Changing a nanobody against urease accessory protein UreE

The target is urease accessory protein UreE from Alphaproteobacteria, possibly one domain of it: MTRKATQIIKAAEVSTAAAFKLTLDAQDRHIRRKRVQLNDGSSVMVDLEKPVQLSDGDCLVLDTGQLVEIQAAHEDLLEITAASPRALVALAWHIGNRHLEAQIEEKRILIRPDHVIAHMLEHQGAVVREVRETFAPENGAYHHEIGYEHGYSLTETSGHGHSHSHLHGHAPDRPHDDSDDD

The starting binder is a nanobody, numbered sequentially along its chain: DVQLVESGGGLVQAGGSLRVSCAASGRTSGPLATGWFRQAPGKEREFVAAITQILGRTYYADSVKGRFTISRDSAKNTVYLQMNSLKPEDTAVYYCAAATPSIYYPYSDPNEYNYWGQGTQVTVSS

Computed backbone of the complex, before any changes:
């Protein structure tokens, strides 16, 4: 019989050792209903009431009572830094304006690899470094407000400024970034 | 731990070509950058070329630009240095170096590289 997971425990609330581990990149940690293969090769059906963005250290609760610890995978990323805090904020705006997933930190931004975006950011004065780290991109405002699954990938946002919201009907569809005008 | 093994060195006539290889092995998914450095007898180690994994950017010392080409075969986790129009002054031990988990520009700084191979001798006769 296939084991099922219908509940999660957030990392801060975990009090017992997990029996199993599941390593997933950031994209694959957005789950509602999916069959997954644990690190030991066994299968689990994840069937949550609502879609969840799983973080490093969160646990799935199996129907057996055992825990599966989520481990964030290391991914190839670009680290973005700038000469000043104000410059970094401006870069974050450029990244957000292109609907890119980004991990925003006080002194740096992480994004997925993209040659065009790297060149654009460098033209804006960014320092781009290649790193291999875990990735925890920011949730968009619509992600919280709707409560729906927003399974979008922003890795293919080729400078188009169109909306990735599925239900809002907000009308941002302008792809007018092929010239990189800011 | 990452191990780097250079191969392909040897003796070649001036004007000739050689290709040296750097194979990476170990428990990593491969280095973020691979560099080639060289050291002639009695001289300091100098930068030759580098290639990055994520953006695939290449960098060359001025002395080899236009003659040497660095490339990568990700499936084999191997970096190549194609050396054309070789000169006697290219004679050196060529070292492969790798950077993980990060690397900063400029890629010519040997202190940015965590792992080093044993080197392969390239000798260019006149």
């Amino acid at each position: 019989m296939t084991r099922k997971a219908t509940q999660i425990i957030k990392a801060a609330e975990v009090s017992t050792a997990a029996a199993f581990k599941l390593t997933l990149d950031a994209q694959d940690r957005h789950i509602r209903r999916k069959r997954v293969q644990l690190n030991d090769g066994s299968s689990v059906m994840v069937d949550l009431e609502k879609p969840v963005q799983l973080s490093d250290g969160d646990c799935l609760v199996l129907d057996t009572g055992q825990l599966v610890e989520i481990q964030a995978a290391h991914e190839d990323l670009l680290e973005i830094t700038a000469a000043s805090p104000r410059a970094l904020v401006a870069l974050a705006w450029h990244i957000g304006n292109r609907h890119l997933e980004a991990q925003i930190e006080e002194k740096r931004i992480l994004i997925r690899p993209d040659h065009v975006i790297a060149h654009m950011l460098e033209h804006q004065g960014a320092v781009v470094r290649e790193v291999r780290e875990t990735f925890a991109p920011e949730n968009g405002a619509y992600h919280h407000e709707i409560g729906y699954e927003h399974g979008y990938s922003l890795t293919e946002t080729s400078g188009h400024g169109h909306s990735h919201s599925h239900l809002h009907g907000h009308a941002p569809d302008r792809p007018h970034d092929d010239s990189d005008d800011d | 731990d990452v191990q780097l093994v250079e191969s392909g060195g040897g003796l070649v006539q001036a004007g000739g070509s050689l290709r040296v290889s750097c194979a990476a092995s170990g428990r990593t998914s491969g280095p973020l950058a691979t560099g080639w450095f060289r050291q002639a007898p009695g001289k300091e180690r100098e930068f030759v070329a580098a290639i990055t994994q994520i953006l695939g950017r290449t960098y060359y010392a001025d002395s080899v630009k236009g003659r040497f080409t660095i490339s990568r075969d990700s499936a084999k986790n191997t970096v190549y240095l194609q050396m054309n129009s070789l000169k006697p002054e290219d004679t050196a031990v060529y070292y492969c170096a790798a950077a993980t988990p990060s690397i900063y520009y400029p890629y010519s700084d040997p202190n940015e590289y965590n792992y080093w191979g044993q080197g392969t001798q390239v000798t260019v006769s006149s």

All structures and binding effects here are model predictions, not experimental findings.

Q: The first candidate changes the starting binder, its parent, from I to H at position 54 (CDR2) and S to Y at position 102 (CDR3). I54 lies against the target's D76, P113 and E130, while S102 hydrogen-bonds to target R129 and touches V131. How does it fare?

A: Computed binding goes down, so the parent stays. H54 adds a hydrogen bond to target D76, but Y102 gives up serine's contacts and only grazes R132. The binder shifts, and its T52 stops nestling against target E130. Tyrosine may be too bulky here, though either change could be responsible.

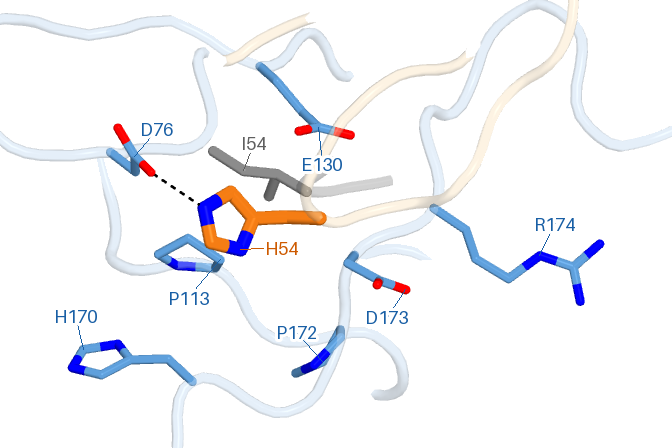
I to H at position 54 near target D76, P113 and E130, with the old side chain gray, the new one orange and target residues blue. Each close-up shows one of several predicted models, with close polar atoms joined by dashes; a bond that most other predictions lack is treated as absent in the text.

Q: In CDR1, the backbone of G30 hydrogen-bonds to target R132. What follows from G to P at position 30?

A: Proline is predicted to be tolerated, with no real gain, and is not adopted. The bond survives, probably because it does not depend on the side chain.

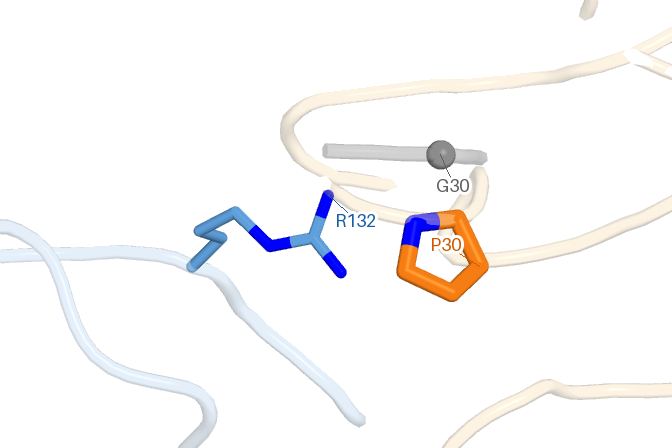
G to P at position 30, beside target R132.

Q: Nearby, the binder's L32 rests on target V131 and R132. What about L to Q at position 32 together with G to Q at position 30?

A: The pair is predicted to be severely damaging. Q30 has no lasting contact and Q32 only brushes the target, although the binder's Q53 gains a backbone hydrogen bond to target E130. Losing leucine's nonpolar contact is a plausible cause, but the changes are not separated.

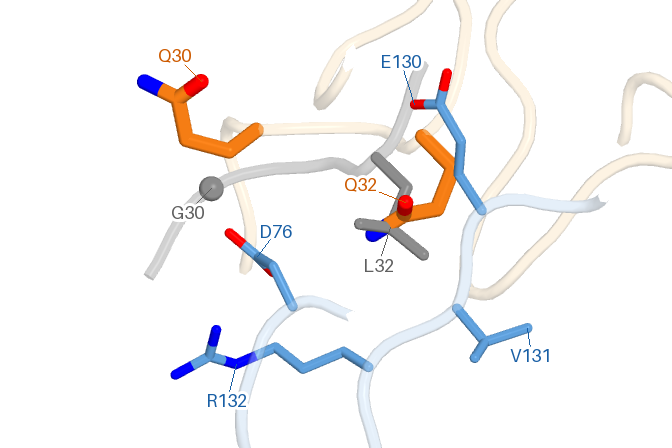
L to Q at position 32 and G to Q at position 30, with target V131 and R132.

Q: L55 in CDR2 touches target L78, H115 and E130, with a backbone hydrogen bond to E130. P101 in CDR3 bonds backbone to backbone with target R132. How do L to T at position 55 and P to N at position 101 perform together?

A: They are computed to be unfavorable. T55 hydrogen-bonds to target E130 but no longer reaches L78, and N101 loses the bond to R132. Elsewhere, binder I103 pairs with the backbone of target E130 and binder E112 forms a salt bridge with target R129, apparently without making up the losses.

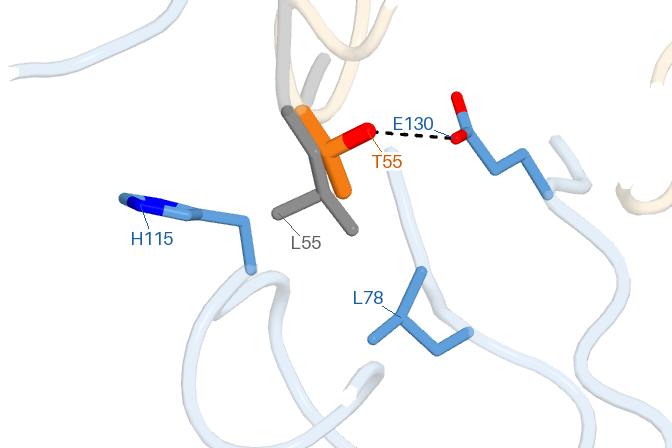
L to T at position 55, among target L78, H115 and E130.

Q: Neighbors I54 and L55 together cover the target's D76, L78, P113, H115 and E130. What happens with I to H at position 54 plus L to K at position 55?

A: Computed binding falls steeply, and no reliable binding arrangement emerges. H54 was compatible with a docked complex earlier, so suspicion falls on lysine's charge near target L78, though this is unproven.

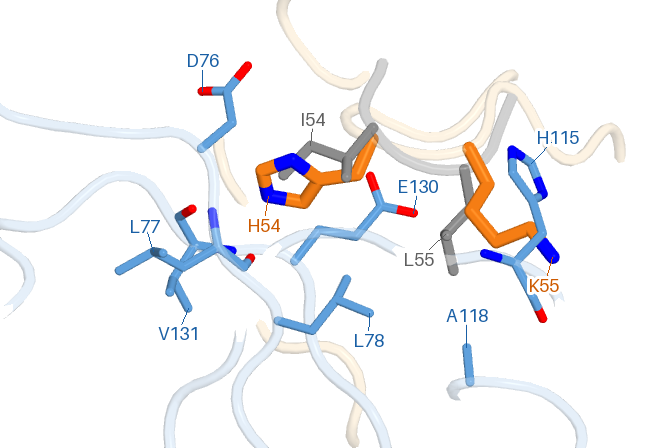
L to K at position 55 and I to H at position 54, with target D76, L78, H115 and E130.

Q: I54 touches two acidic target residues, D76 and E130, as well as P113. What does I to R at position 54 do alone?

A: It is predicted to be highly damaging, and the model cannot place the binder with confidence. Despite the nearby acids, this spot seems to suit a compact nonpolar group better than a long charged one.

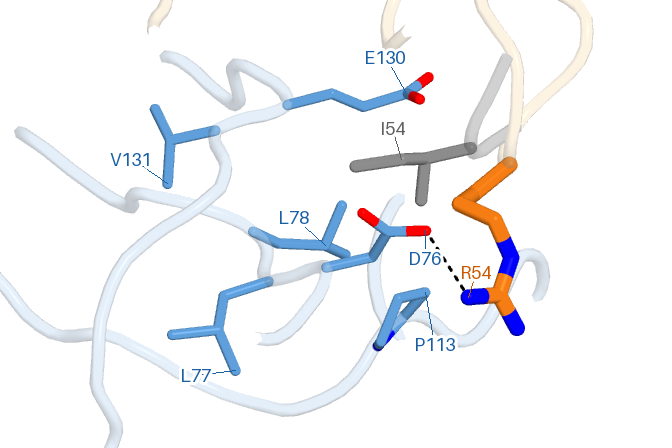
I to R at position 54, near target D76, P113 and E130.

Q: L55 spans the target's L78, H115 and E130. How does L to V at position 55 compare?

A: Computed binding drops sharply, with no dependable pose. Valine is also nonpolar, but it is shorter and branches next to the backbone, so leucine's reach and shape probably matter. The similarly shaped threonine stayed docked in its two-change candidate, perhaps helped by its hydrogen bond.

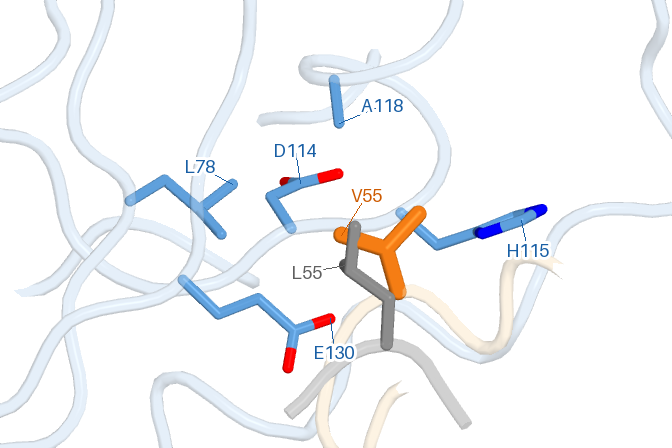
L to V at position 55, near target L78, H115 and E130.

Q: R57 in CDR2 forms a salt bridge with E122 on a target helix. What is the effect of R to Y at position 57?

A: The change is computed to be unfavorable. Y57 leans on target E122 and H176 but cannot supply the charge pairing. The binder moves, and its P31 meets the target while G30 and L32 lose their contacts. The salt bridge may help hold the orientation.

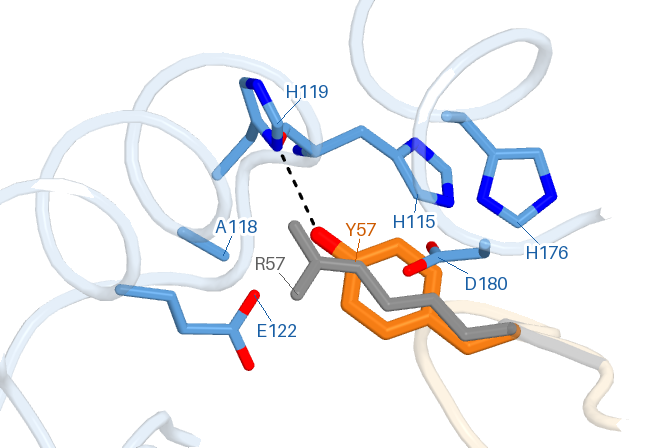
R to Y at position 57, with target E122 and H176.

Q: Q53 in CDR2 hydrogen-bonds to target R132. What comes of Q to K at position 53?

A: Lysine is predicted to be advantageous, and this candidate becomes the parent. K53 forms a salt bridge with target D76 and a backbone hydrogen bond to E130. These seem to outweigh both the nearby positive charge of target R132 and the loss of its bonds to binder positions 30 and 53.

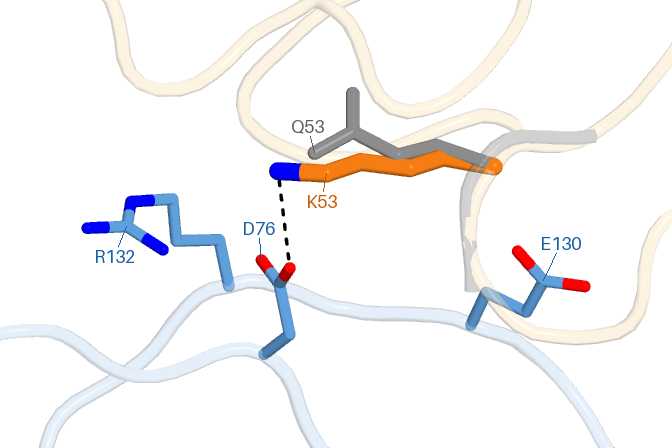
Q to K at position 53, among target D76, E130 and R132.

Q: The new parent still pairs R57 with target E122. How does it respond to R to E at position 57?

A: Computed binding goes down a long way. The salt bridge disappears and E57 sits near the like charge of target E130. Repulsion probably explains why this costs more than neutral tyrosine did.

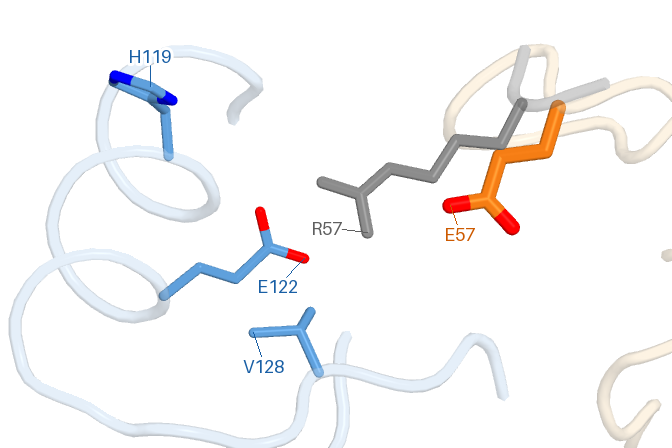
R to E at position 57, with target H119, E122 and V128.

Q: T52 in CDR2 touches and hydrogen-bonds to target E130, and L55 now contacts target A118 alongside L78, H115 and E130. What about T to N at position 52 with L to N at position 55?

A: This combination is computed to be strongly unfavorable and yields no trustworthy complex. Polar asparagine is probably a poor substitute for leucine, though the share due to position 52 is unknown.

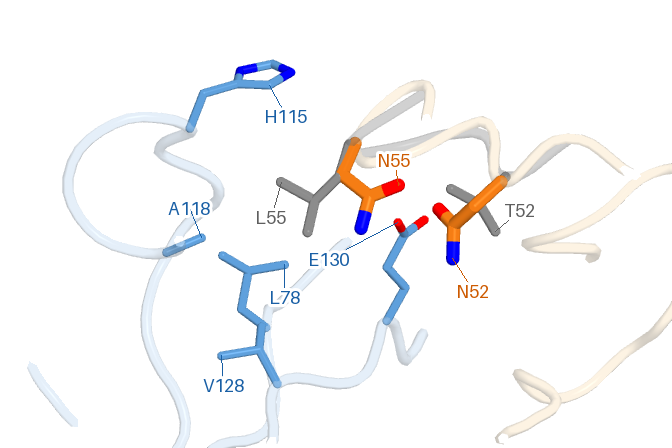
L to N at position 55 and T to N at position 52, near target L78, H115, A118 and E130.

Q: In this parent, S102 only skims target E130 and V131. What does S to D at position 102 bring?

A: Computed binding is essentially unchanged, and the parent stays. D102 makes no stable contact, and serine seemingly had little to lose.

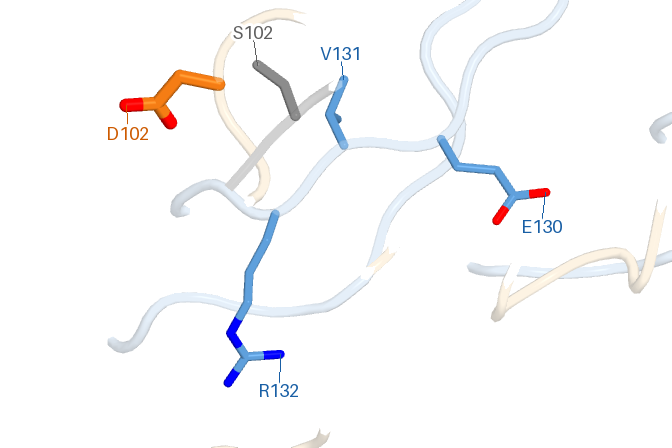
S to D at position 102, beside target E130, V131 and R132.

Q: S29 in CDR1 hydrogen-bonds to target R132, and L55 sits among target L78, H115, A118 and E130. How does a candidate fare with S to K at position 29 and L to F at position 55?

A: The changes are predicted to be very damaging, leaving the binder's placement uncertain. Phenylalanine may be too large for leucine's niche, or lysine may repel target R132.

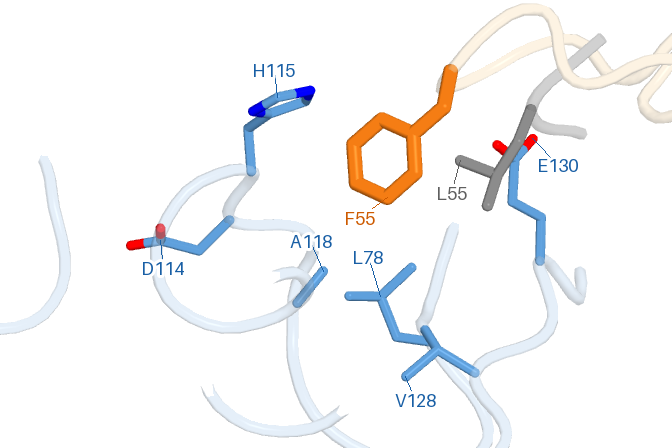
L to F at position 55, near target L78, H115, A118 and E130.

Q: Target R132 hydrogen-bonds to both the binder's S29 and the backbone of its P101. What results from S to P at position 29 and P to V at position 101?

A: Computed binding goes up, and both changes enter the parent. P29 rests against target R132, and V101 keeps the backbone pairing. Binder G30 regains its bond to R132, and S102 settles onto target V131. The loops may fit this strand better, but neither change can be credited alone.

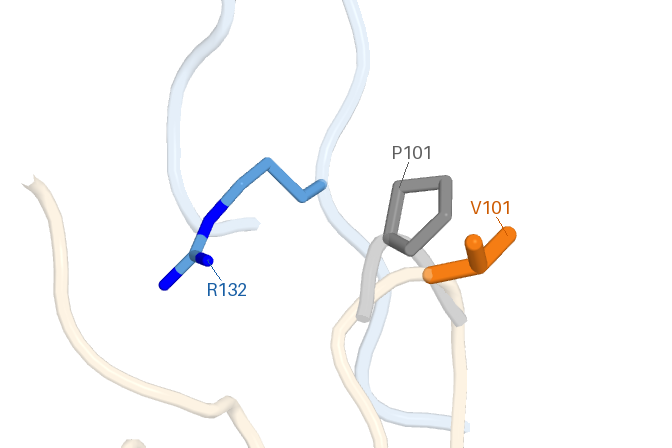
P to V at position 101, beside target R132.

Q: G30 again bonds through its backbone to target R132, and Y104 in CDR3 lies against target R129. What about G to P at position 30 with Y to Q at position 104?

A: The pair is computed to be favorable and is carried forward. P30 keeps the backbone bond, while Q104 touches target V127 and R129 and hydrogen-bonds to R129. Proline alone made little difference earlier, which points toward glutamine, but that was in a different parent.

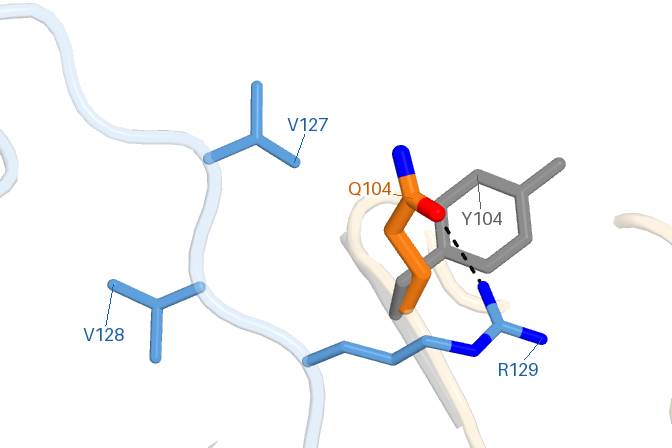
Y to Q at position 104, with target V127, V128 and R129.

Q: S102 now hydrogen-bonds to target R129 and lies against R129 and V131. What does S to D at position 102 do in this setting?

A: Here it is predicted to be severely damaging. D102 still touches target V131 but loses R129 and approaches negatively charged E133. Binder P30, V101 and I103 lose their backbone bonds to the target, although K53 gains contacts. The earlier tolerance probably reflected a loop less closely engaged at this position.

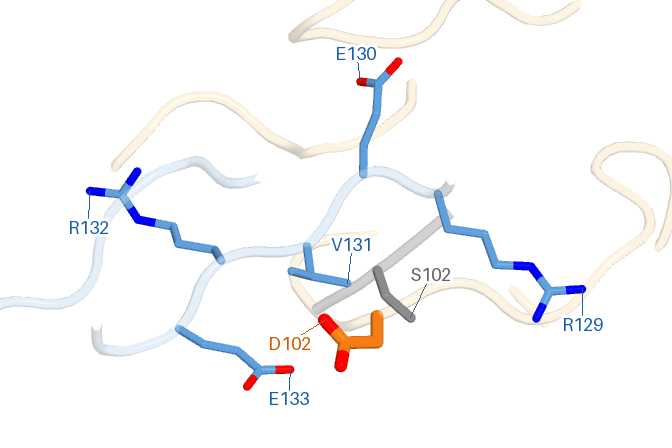
S to D at position 102, with target R129, V131 and E133.

Q: L32 still rests on target V131 and R132. How does L to G at position 32 turn out?

A: Computed binding goes down heavily. G32 makes no persistent contact, and binder P30, V101 and S102 lose hydrogen bonds to the target, while K53 gains one. Leucine likely braces both CDR1 and CDR3 against the strand, which also fits the glutamine result.

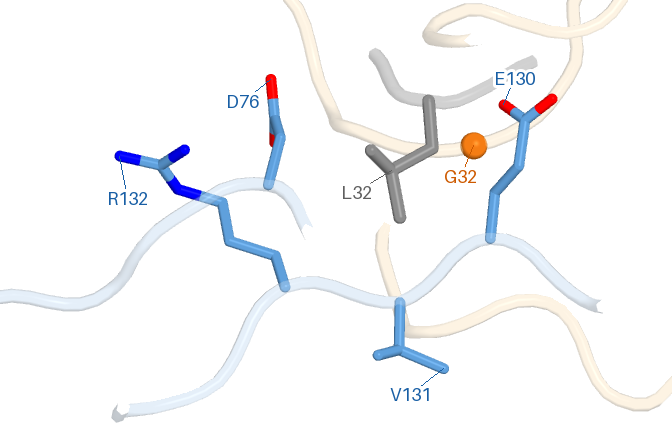
L to G at position 32, near target V131 and R132.

Q: P31 in CDR1 only grazes target R132, while S102 engages target R129 and V131. What follows from P to I at position 31 with S to D at position 102?

A: This candidate is computed to be highly unfavorable, so the parent stays. I31 finds no steady partner, D102 again nears target E133, and the binder shifts, losing the backbone bonds at P30, V101 and I103. Aspartate alone does similar harm, so isoleucine's effect is unclear.

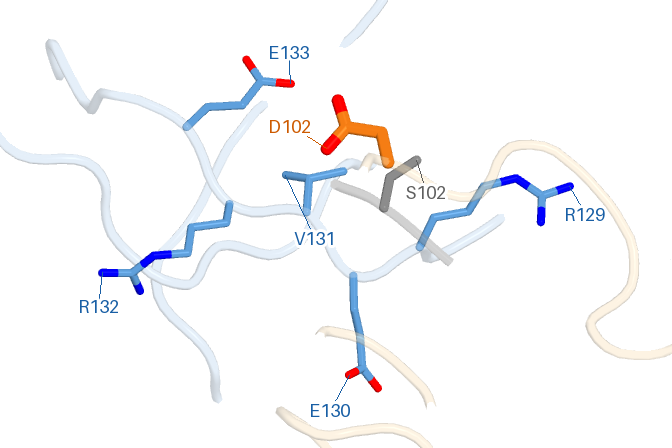
S to D at position 102, alongside target R129, V131, R132 and E133.

The best design carries S to P at position 29, G to P at position 30, Q to K at position 53, P to V at position 101 and Y to Q at position 104. Its predicted binding is far better than the start's, and its interface is modelled with confidence.

Its sequence is: DVQLVESGGGLVQAGGSLRVSCAASGRTPPPLATGWFRQAPGKEREFVAAITKILGRTYYADSVKGRFTISRDSAKNTVYLQMNSLKPEDTAVYYCAAATVSIQYPYSDPNEYNYWGQGTQVTVSS

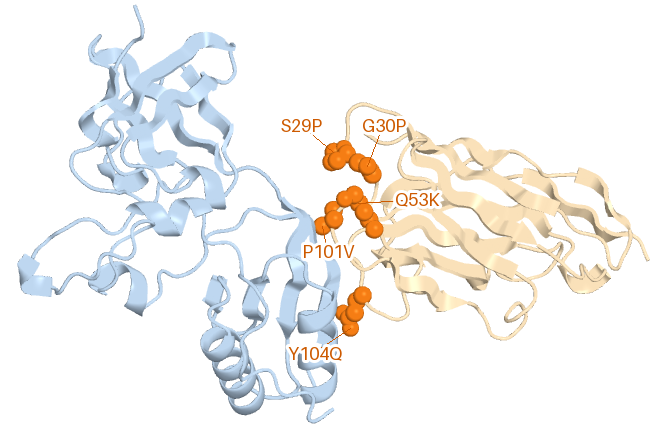
The final complex, with the target pale blue, the binder pale orange and side chains that differ from the start as orange spheres.

The predictions favor a binder that grips the target strand from V127 to R132, with backbone hydrogen bonds from binder positions 30 and 101 to R132 and from 54, 55 and 103 to E130. They favor nonpolar side chains of the right shape: leucine at 32 on target V131 and R132, isoleucine at 54 by target P113, and leucine at 55 among target L78, H115 and A118. Positive charges at 53 and 57 suit target D76 and E122. Neutral hydrogen-bonding groups serve at T52, facing target E130, and at S102 and Q104, facing target R129, which also pairs with binder E112. Prolines at 29 and 30 and valine at 101 fit beside target R132, though their gains come only from paired changes.

The predictions argue against replacing either leucine, putting arginine at 54, removing the positive charge at 57, or placing an acid at 102 once that loop lies close to the target.